A single tryptophan stands out on the surface this binder has to cover. It is broad and aromatic, and it sits on a helix lined mostly with small alanines. The target is the HicB family antitoxin of a type II toxin-antitoxin system from Planctomycetota. The starting binder is a 77-residue helical minibinder. Everything said here about structure or binding was computed, and none of it was measured at the bench.

Target sequence: MSHYHINIFWSEEDGAFVADAPDLESCSALGSTPEGALRELKRAMRAWMAAAKRAKRPVPPARYRPAIYQAG
Starting binder sequence: SIEEFKKKAREAFKAIKKGDLEKAYELQMSITDVMKGFSKEEKEEALQFVIEQIKENGLASNEAYNLLKAVARVVAQ

That tryptophan is the target's Trp48. Beside it lie Ala44, Ala47, Ala50, Ala51, Ala52 and Ala55, with Arg43, Arg54 and Arg57 adding positive charge. A second patch, made of strand and loop residues, runs through Asp14, Val18 and Glu25 to Leu30. In the starting model, the binder's helix 2 covered the alanines and Trp48, while its helix 4 lay along the second patch. Every mutation below is in the binder.

## Candidate 1: Leu21Lys + Tyr25Phe + Lys69Ala

On helix 2, Leu21 packed on the target's Ala47, and Tyr25 on Ala44, Ala47 and Trp48. On helix 4, Lys69 hydrogen-bonded to Ser28. With Leu21Lys + Tyr25Phe + Lys69Ala introduced, the predicted affinity of the binder held steady, and the starting design remained the best design so far. Phe25 kept all of Tyr25's contacts, and the binder's Gln28 gained a hydrogen bond to the backbone of Ser26. Lys21 and Ala69 made only marginal contact. Perhaps these gains and losses cancelled.

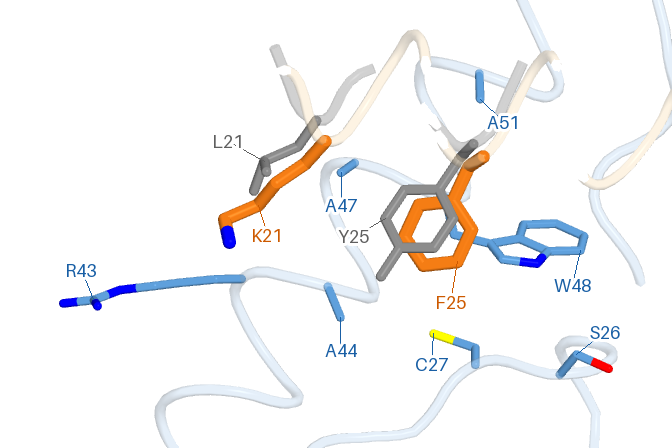
Binder mutations Tyr25Phe and Leu21Lys near the target's Ala44, Ala47 and Trp48; old side chains are gray, new ones orange and target residues blue. Here and below, any dashes link polar atoms that lie close in one sampled model; the text counts only contacts that most of the models share.

## Candidate 2: Glu26Trp + Tyr65Gly + Asn66Ser

Glu26, on helix 2, sat loosely near the target's Ala51, Arg54 and Ala55. On helix 4, Tyr65 packed on Leu30, and Asn66 packed on Ser26, Cys27 and Ser28 while hydrogen-bonding to the backbone of Ser28. Glu26Trp + Tyr65Gly + Asn66Ser yielded a binder predicted to grip the target less firmly than the best design so far, which stayed in place. Trp26 did pack on Ala51, Arg54 and Ala55, but Gly65 touched nothing steadily and Ser66 kept only a hydrogen bond, now to Ser26's backbone. The lost helix 4 packing probably outweighed the new ring.

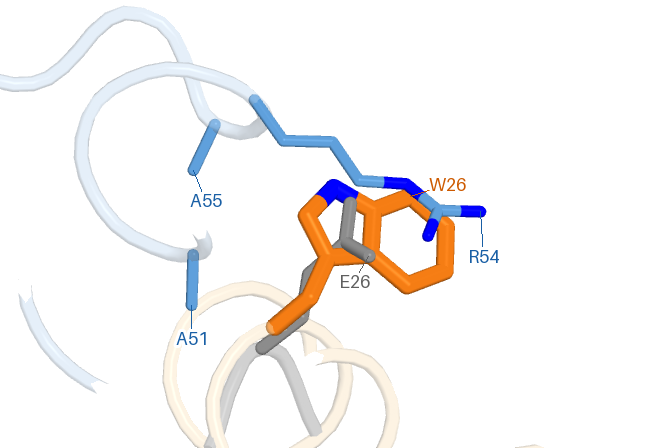
Binder mutation Glu26Trp beside the target's Ala51, Arg54 and Ala55.

## Candidate 3: Glu22Phe + Lys69Tyr + Arg73Tyr

Glu22 packed on the target's Ala47 and Ala50 from helix 2. On helix 4, Lys69 hydrogen-bonded to Ser28, and Arg73 formed a salt bridge with Glu25. When Glu22Phe + Lys69Tyr + Arg73Tyr was applied, binding was predicted to go down sharply, so the best design so far did not change. The model gave no reliable placement for the new side chains. One likely cost was charge, since tyrosine cannot replace arginine's salt bridge to Glu25.

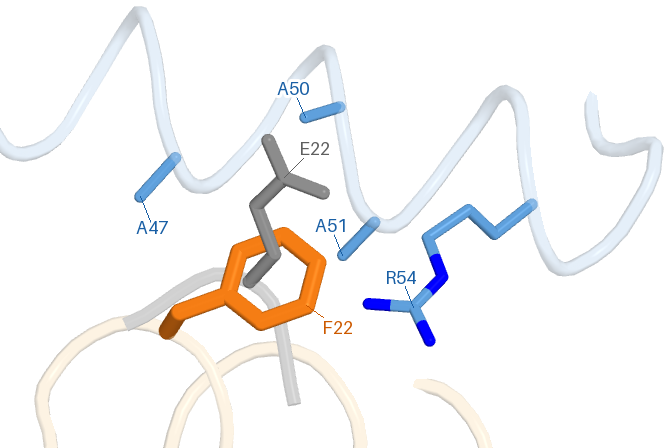
Binder mutation Glu22Phe near the target's Ala47, Ala50, Ala51 and Arg54.

## Candidate 4: Ser30Ala + Asn62Gln + Asn66Asp + Ala70Phe

Ser30 (helix 2) and Ala70 (helix 4) only grazed the target, at Arg57 and Ser26. Asn62 did more: it packed on Ala29 and hydrogen-bonded to Glu40 and to the backbone of Leu30. Asn66 held Ser26 to Ser28 as before. With Ser30Ala + Asn62Gln + Asn66Asp + Ala70Phe introduced, the predicted affinity fell, and the best design so far was kept. The new contacts could not be read with confidence. Asp66 would put negative charge where a neutral amide had fitted, which may have hurt.

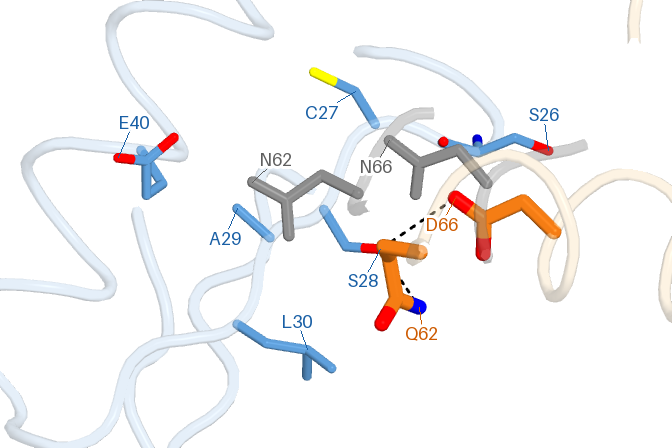
Binder mutations Asn62Gln and Asn66Asp around the target's Ser26, Cys27, Ser28, Ala29, Leu30 and Glu40.

## Candidate 5: Leu21Phe + Tyr65Leu + Arg73Trp

Leu21 packed on the target's Ala47, Tyr65 on Leu30, and Arg73 paired with Glu25. Leu21Phe + Tyr65Leu + Arg73Trp yielded a binder predicted to hold the target less firmly than the best design so far, which carried on unchanged. The modelled interface was too uncertain to show where the new residues went. Once more the charge facing Glu25 was gone, a plausible part of the loss.

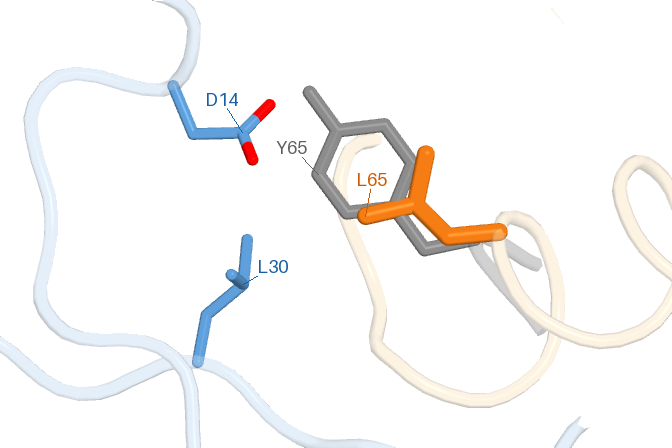
Binder mutation Tyr65Leu near the target's Asp14 and Leu30.

## Candidate 6: Leu21Met + Ser30Asp + Asn66His

Leu21 packed on the target's Ala47, Ser30 lay at the fringe of Arg57, and Asn66 packed on Ser26, Cys27 and Ser28 with its backbone hydrogen bond to Ser28. When Leu21Met + Ser30Asp + Asn66His was applied, binding was predicted to go down, and the best design so far stood. No dependable contacts could be assigned to the replacements. The bulkier ring of His66 may have suited the Ser26 to Ser28 stretch poorly, but the three mutations cannot be separated.

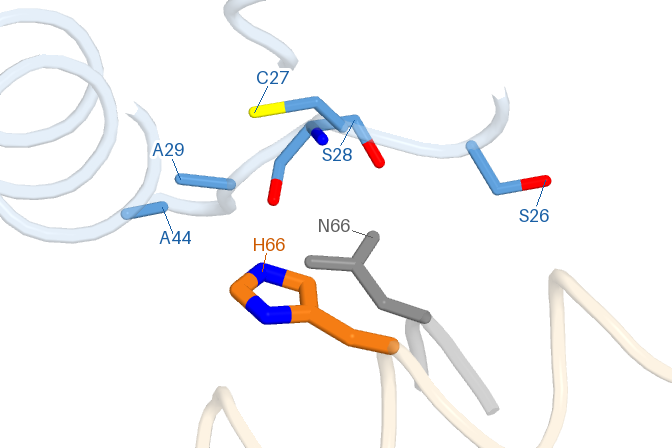
Binder mutation Asn66His near the target's Ser26, Cys27, Ser28, Ala29 and Ala44.

## Candidate 7: Glu22Asp + Met29Gln + Tyr65His

Met29, on helix 2, packed on the target's Trp48, Ala51, Ala52 and Arg57. Glu22 packed on Ala47 and Ala50, and Tyr65 on Leu30. With Glu22Asp + Met29Gln + Tyr65His introduced, the predicted affinity fell steeply, leaving the best design so far as it was. The model was unsure how this variant would sit. Swapping apolar methionine for polar glutamine beside Trp48 was probably unfavorable.

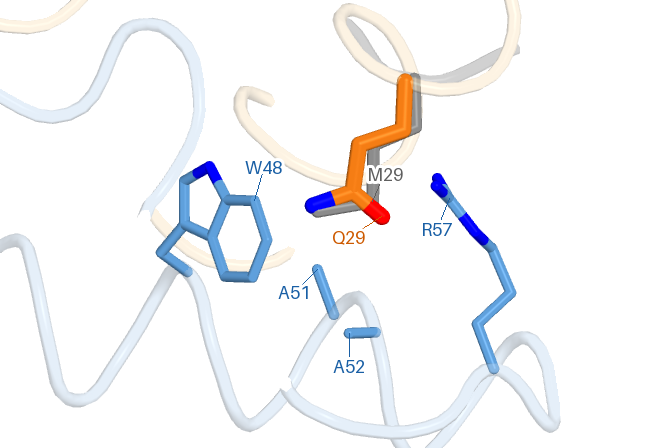
Binder mutation Met29Gln beside the target's Trp48, Ala51, Ala52 and Arg57.

## Candidate 8: Asp33Gln + Asn66Gly + Arg73Ile

Asp33, on helix 2, formed a salt bridge with the target's Arg57, and Arg73 formed another with Glu25. Asn66 packed on and hydrogen-bonded within the Ser26 to Ser28 stretch. Asp33Gln + Asn66Gly + Arg73Ile yielded a binder predicted to grip far less firmly than the best design so far, which was retained. The replacements had no trustworthy modelled position. Both salt bridges had lost their binder partner, and that likely contributed.

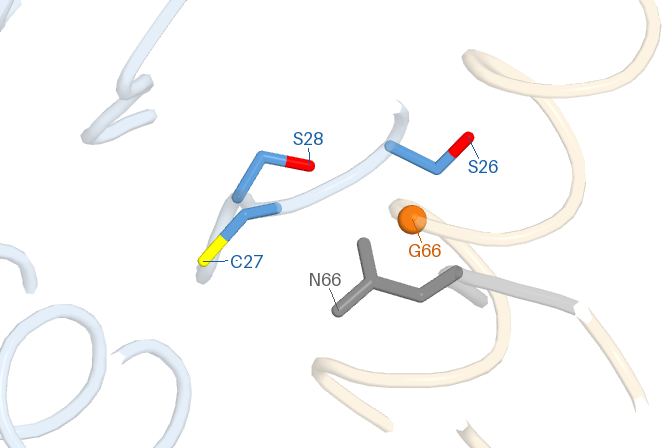
Binder mutation Asn66Gly near the target's Ser26, Cys27 and Ser28.

## Candidate 9: Tyr25Leu + Asn62Ile + Lys69Leu

Tyr25 packed on the target's Ala44, Ala47 and Trp48. Asn62 packed on Ala29 and hydrogen-bonded to Glu40 and the backbone of Leu30, and Lys69 hydrogen-bonded to Ser28. When Tyr25Leu + Asn62Ile + Lys69Leu was applied, binding was predicted to go down by a wide margin, and the best design so far remained. The new contacts stayed unclear. Leucine brings no aromatic ring to Trp48, and the aliphatic replacements on helix 4 cannot hydrogen-bond through their side chains; either could explain the drop.

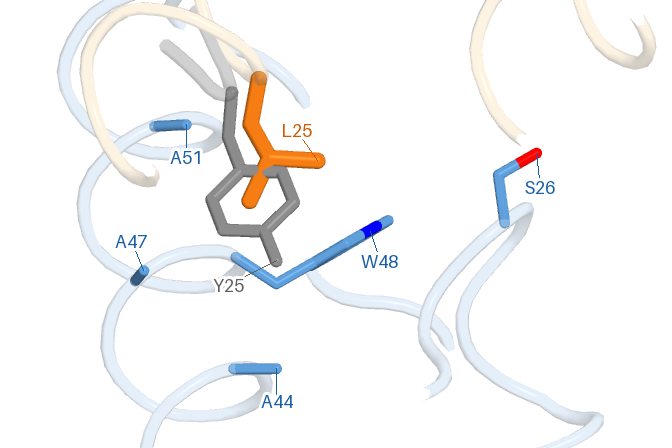
Binder mutation Tyr25Leu near the target's Ser26, Ala44, Ala47, Trp48 and Ala51.

## Candidate 10: Tyr25Leu + Met29Glu + Asn66Asp + Lys69Asn

Tyr25 and Met29 both packed on the target's Trp48 and its neighboring alanines. Asn66 held the Ser26 to Ser28 stretch, and Lys69 hydrogen-bonded to Ser28. With Tyr25Leu + Met29Glu + Asn66Asp + Lys69Asn introduced, the predicted affinity dropped heavily, and the best design so far was unchanged. The computed pose was not firm enough to interpret. Placing a charged glutamate against Trp48 in place of an apolar side chain was a likely burden.

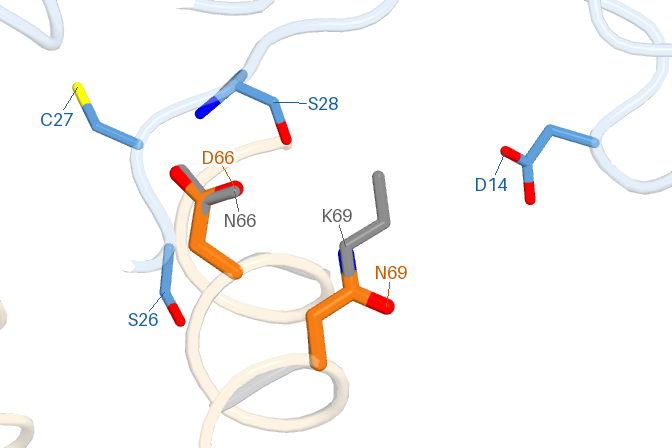
Binder mutations Asn66Asp and Lys69Asn, laid onto the earlier design's pose, near the target's Asp14, Ser26, Cys27 and Ser28.

## Candidate 11: Glu26Ile + Met29Phe + Asn62Ala

Glu26 sat loosely near the target's Ala51, Arg54 and Ala55, and Met29 packed on Trp48, Ala51, Ala52 and Arg57. Asn62 packed on Ala29 and hydrogen-bonded to Glu40 and Leu30's backbone. Glu26Ile + Met29Phe + Asn62Ala yielded a binder predicted to grip less firmly than the best design so far, which stayed put. Ile26 packed on Ala51 and Arg54, and Phe29 matched Met29's contacts. Ala62 kept only the packing on Ala29, so its missing hydrogen bonds are the clearest candidate for the loss.

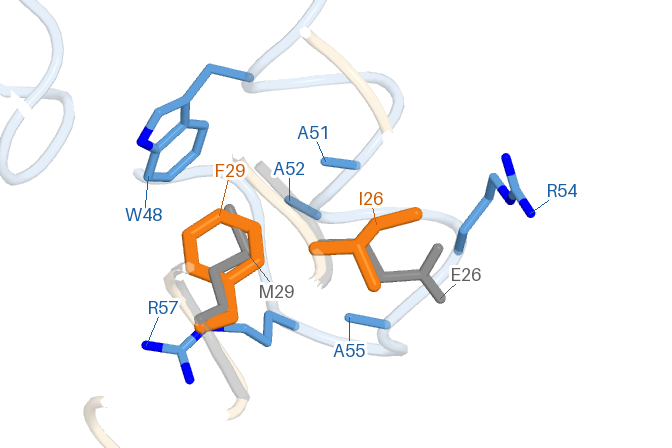
Binder mutations Met29Phe and Glu26Ile around the target's Trp48, Ala51, Ala52, Arg54, Ala55 and Arg57.

## Candidate 12: Leu21Met + Tyr25Phe + Glu45Gln

Leu21 packed on the target's Ala47, and Tyr25 on Ala44, Ala47 and Trp48. Glu45, on helix 3, had no steady target contact. When Leu21Met + Tyr25Phe + Glu45Gln was applied, binding was predicted to go up by a large margin. All three mutations were carried forward in the new best design so far. Met21 reached Arg43 and Ala44 as well as Ala47, Phe25 kept Tyr25's contacts, and Gln28 gained a hydrogen bond to Ser26's backbone. Asn62 lost its bond to Glu40. Methionine's longer apolar chain may have helped, but the mutations were not tested singly.

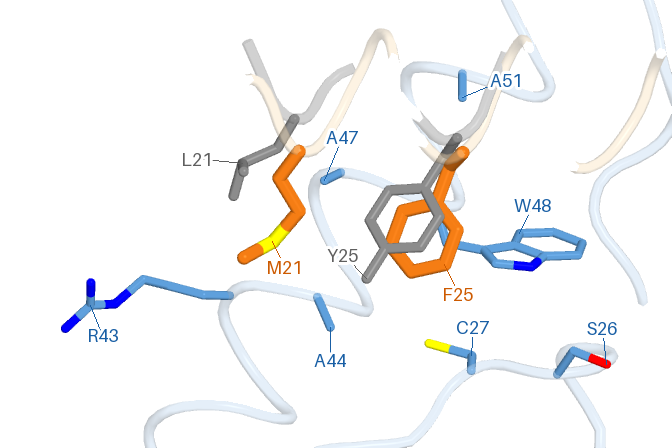
Binder mutations Tyr25Phe and Leu21Met near the target's Ser26, Cys27, Arg43, Ala44, Ala47, Trp48 and Ala51.

## Candidate 13: Ile2Phe + Glu26Val + Met29Phe + Ala60Thr

In the updated model, Glu26 formed a salt bridge with the target's Arg54, and Met29 packed on Trp48, Ala51, Ala52 and Arg57. Ile2 (helix 1) and Ala60 (a loop) lay away from the target. With Ile2Phe + Glu26Val + Met29Phe + Ala60Thr introduced, the predicted affinity rose plainly, and all four mutations joined the best design so far. Val26 traded the salt bridge for packing on Ala51 and Arg54, while Phe29 kept Met29's contacts. An aromatic ring near Trp48 may have helped, though the contacts do not settle which mutation mattered.

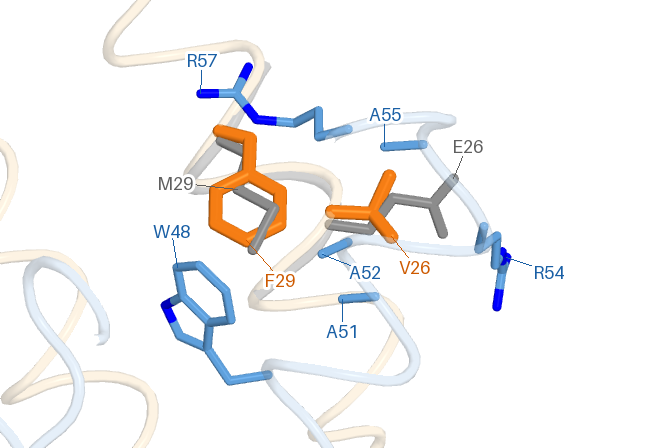
Binder mutations Met29Phe and Glu26Val around the target's Trp48, Ala51, Ala52, Arg54, Ala55 and Arg57.

## Candidate 14: Lys23Glu + Leu27Tyr + Asn62Ala

On helix 2, Lys23 only brushed the target's Arg54, and Leu27 had no steady contact. Asn62 packed on Ala29 and hydrogen-bonded to the backbone of Leu30. Lys23Glu + Leu27Tyr + Asn62Ala yielded a binder predicted to grip the target about as firmly as the best design so far, which was kept. Ala62 packed on Leu30 instead, and the other two positions still contributed little. That new packing may have made up for the lost hydrogen bond.

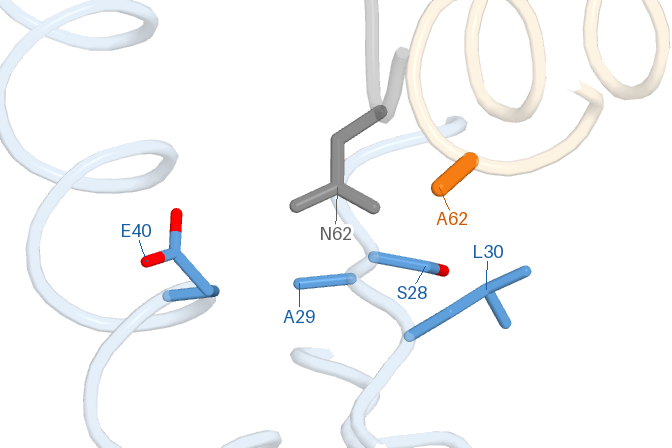
Binder mutation Asn62Ala near the target's Ser28, Ala29, Leu30 and Glu40.

## Candidate 15: Glu22Lys + Phe29Ala + Asp33Ser + Lys69Trp

Glu22 now packed on the target's Ala50 and Ala51 and formed a salt bridge with Arg54. Phe29 packed on Trp48, Ala51, Ala52 and Arg57, Asp33 paired with Arg57, and Lys69 skimmed Ser26. When Glu22Lys + Phe29Ala + Asp33Ser + Lys69Trp was applied, binding was predicted to go down severely, and the best design so far held its place. No settled interface emerged. Lys22 would bring positive charge toward Arg54, and Ser33 could not neutralize Arg57, so charge was a probable factor.

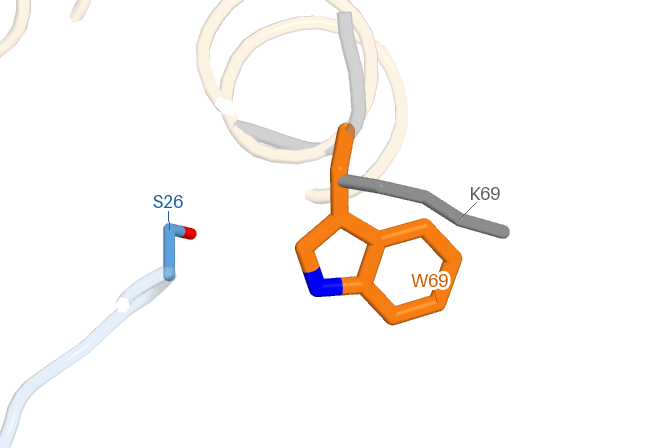
Binder mutation Lys69Trp, laid onto the earlier design's pose, near the target's Ser26.

## Candidate 16: Phe25Met + Phe29Leu + Asn66Arg

Phe25 packed on the target's Ala44, Ala47 and Trp48, and Phe29 on Trp48, Ala51, Ala52 and Arg57. Asn66 packed on Cys27 and Ser28 and hydrogen-bonded to Ser28's backbone. With Phe25Met + Phe29Leu + Asn66Arg introduced, the predicted affinity fell far below that of the best design so far, which was left alone. Met25 still packed on Trp48, but Leu29 no longer did, and Arg66 kept only its hydrogen bond. Glu22 also lost its salt bridge with Arg54. Losing two aromatic rings near Trp48 was probably costly.

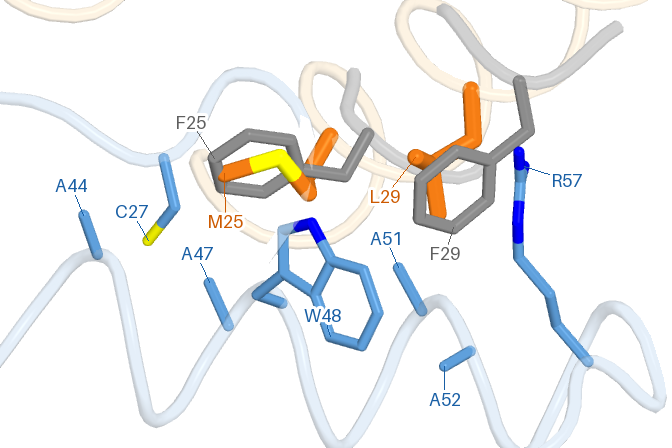
Binder mutations Phe25Met and Phe29Leu near the target's Cys27, Ala44, Ala47, Trp48, Ala51, Ala52 and Arg57.

## Candidate 17: Phe25Tyr + Asn62Ser + Ala70Leu

Phe25 packed on the target's Ala44, Ala47 and Trp48, Asn62 held Ala29 and Leu30's backbone, and Ala70 skimmed Ser26. Phe25Tyr + Asn62Ser + Ala70Leu yielded a binder predicted to grip far less firmly than the best design so far, which persisted. Tyr25 and Ser62 kept the listed contacts, and Leu70 even gained packing on Ser26. However, Gln28 lost its hydrogen bond to Ser26's backbone. Tyrosine's added polar hydroxyl may have been unwelcome, but the contacts hardly account for so large a drop.

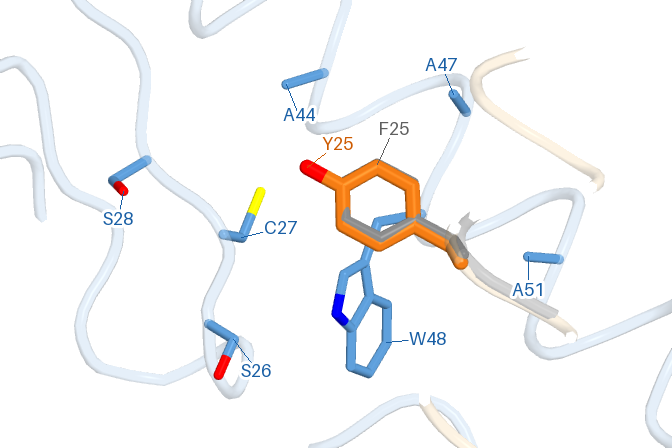
Binder mutation Phe25Tyr near the target's Ser26, Cys27, Ser28, Ala44, Ala47, Trp48 and Ala51.

## Candidate 18: Phe13Val + Val26Glu + Asn62Ala + Arg73Asn

Phe13, on helix 1, had no steady target contact. Val26 packed on the target's Ala51 and Arg54, and Asn62 held Ala29 and Leu30's backbone. Arg73 packed on Glu25 and hydrogen-bonded to Ser26. When Phe13Val + Val26Glu + Asn62Ala + Arg73Asn was applied, binding was predicted to stay flat, so the best design so far was not replaced. Glu26 restored the salt bridge with Arg54, Ala62 packed on Leu30, and Asn73 made little contact. The regained charge pair may have offset losses elsewhere.

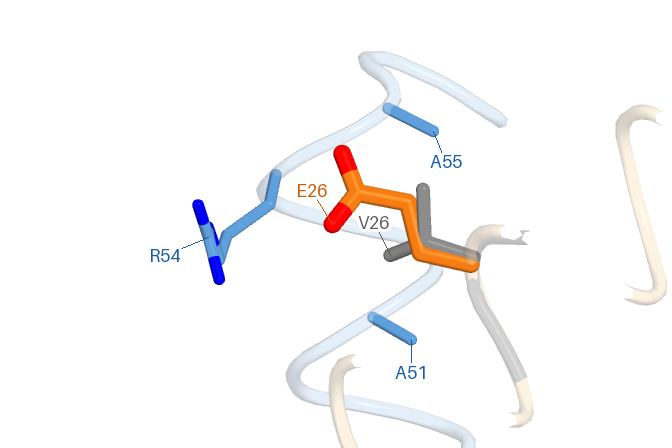
Binder mutation Val26Glu near the target's Ala51, Arg54 and Ala55.

## Candidate 19: Phe25Tyr + Val26Ile + Tyr65Arg + Ala70Phe

Phe25 packed on the target's Ala44, Ala47 and Trp48, and Val26 on Ala51 and Arg54. Tyr65 hydrogen-bonded to Asp14 and packed on Asp14, Ser28 and Leu30, while Ala70 skimmed Ser26. With Phe25Tyr + Val26Ile + Tyr65Arg + Ala70Phe introduced, the predicted affinity fell greatly, and the best design so far was kept. Arg65 formed a salt bridge with Asp14 and Phe70 packed on Glu25 and Ser26, but Tyr25 lost Ala44 and Gln28 lost its hydrogen bond to Ser26's backbone. Arg65 also lacked the aromatic ring that had packed on Ser28, one possible cost.

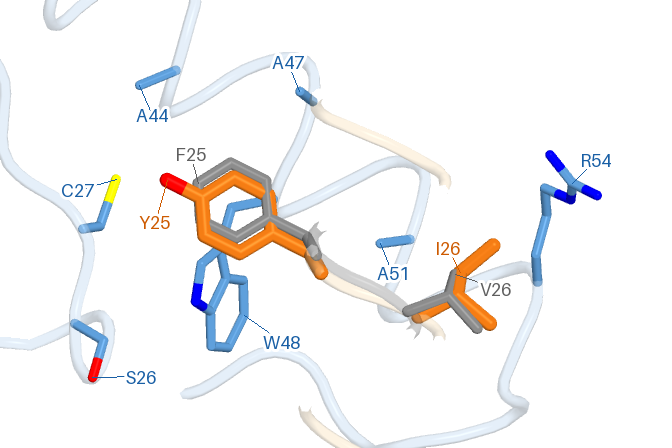
Binder mutations Phe25Tyr and Val26Ile near the target's Ser26, Cys27, Ala44, Ala47, Trp48, Ala51 and Arg54.

## The overall best design

The best design overall was the one reached at candidate 13. It combined Ile2Phe, Leu21Met, Tyr25Phe, Glu26Val, Met29Phe, Glu45Gln and Ala60Thr, and was predicted to bind far more strongly than the start.

Final binder sequence: SFEEFKKKAREAFKAIKKGDMEKAFVLQFSITDVMKGFSKEEKEQALQFVIEQIKENGLTSNEAYNLLKAVARVVAQ

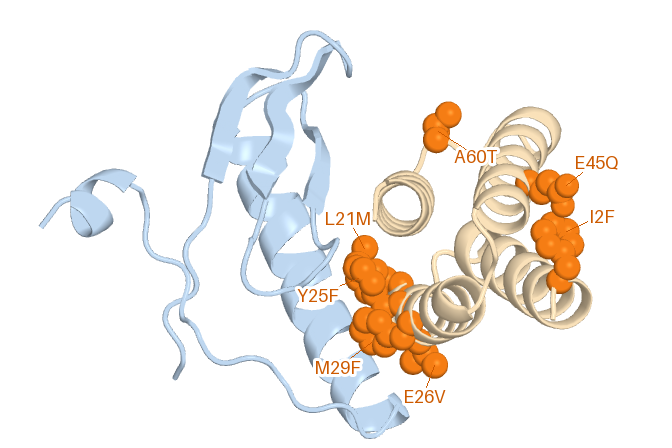
The whole final complex, with the target in pale blue, the binder in pale orange and the side chains that differ from the start as orange spheres.

## What this target wants from a binder

The predictions favor an apolar, partly aromatic helix 2 against the target's alanines and Trp48. Phenylalanine looks best at positions 25 and 29: every later candidate that replaced either one fell far behind, though always alongside other mutations. Methionine at 21 belonged to the strongest step, yet it also appeared in a weaker candidate. Position 26 was more forgiving, since valine or glutamate could serve.

Around that apolar core, the predictions favor negative charge facing the target's arginines: Glu22 toward Arg54 and Asp33 toward Arg57. Every candidate that changed either residue was predicted to be much weaker, again in mixed company.

On helix 4, Asn66 is the residue to keep, because all six candidates that replaced it lost predicted affinity. Tyr65 also looks worth keeping for its contacts with Asp14, Ser28 and Leu30. Asn62 and Arg73 allow more freedom: alanine at 62 and asparagine at 73 appeared in candidates that held level, but bulky aromatic or aliphatic residues at 73 came only with losses.

What the predictions advise against is polar or charged residues at position 29 beside Trp48, positive charge at 22, and large side chains at 70. Since nearly every candidate combined several mutations, these are leanings to test one at a time.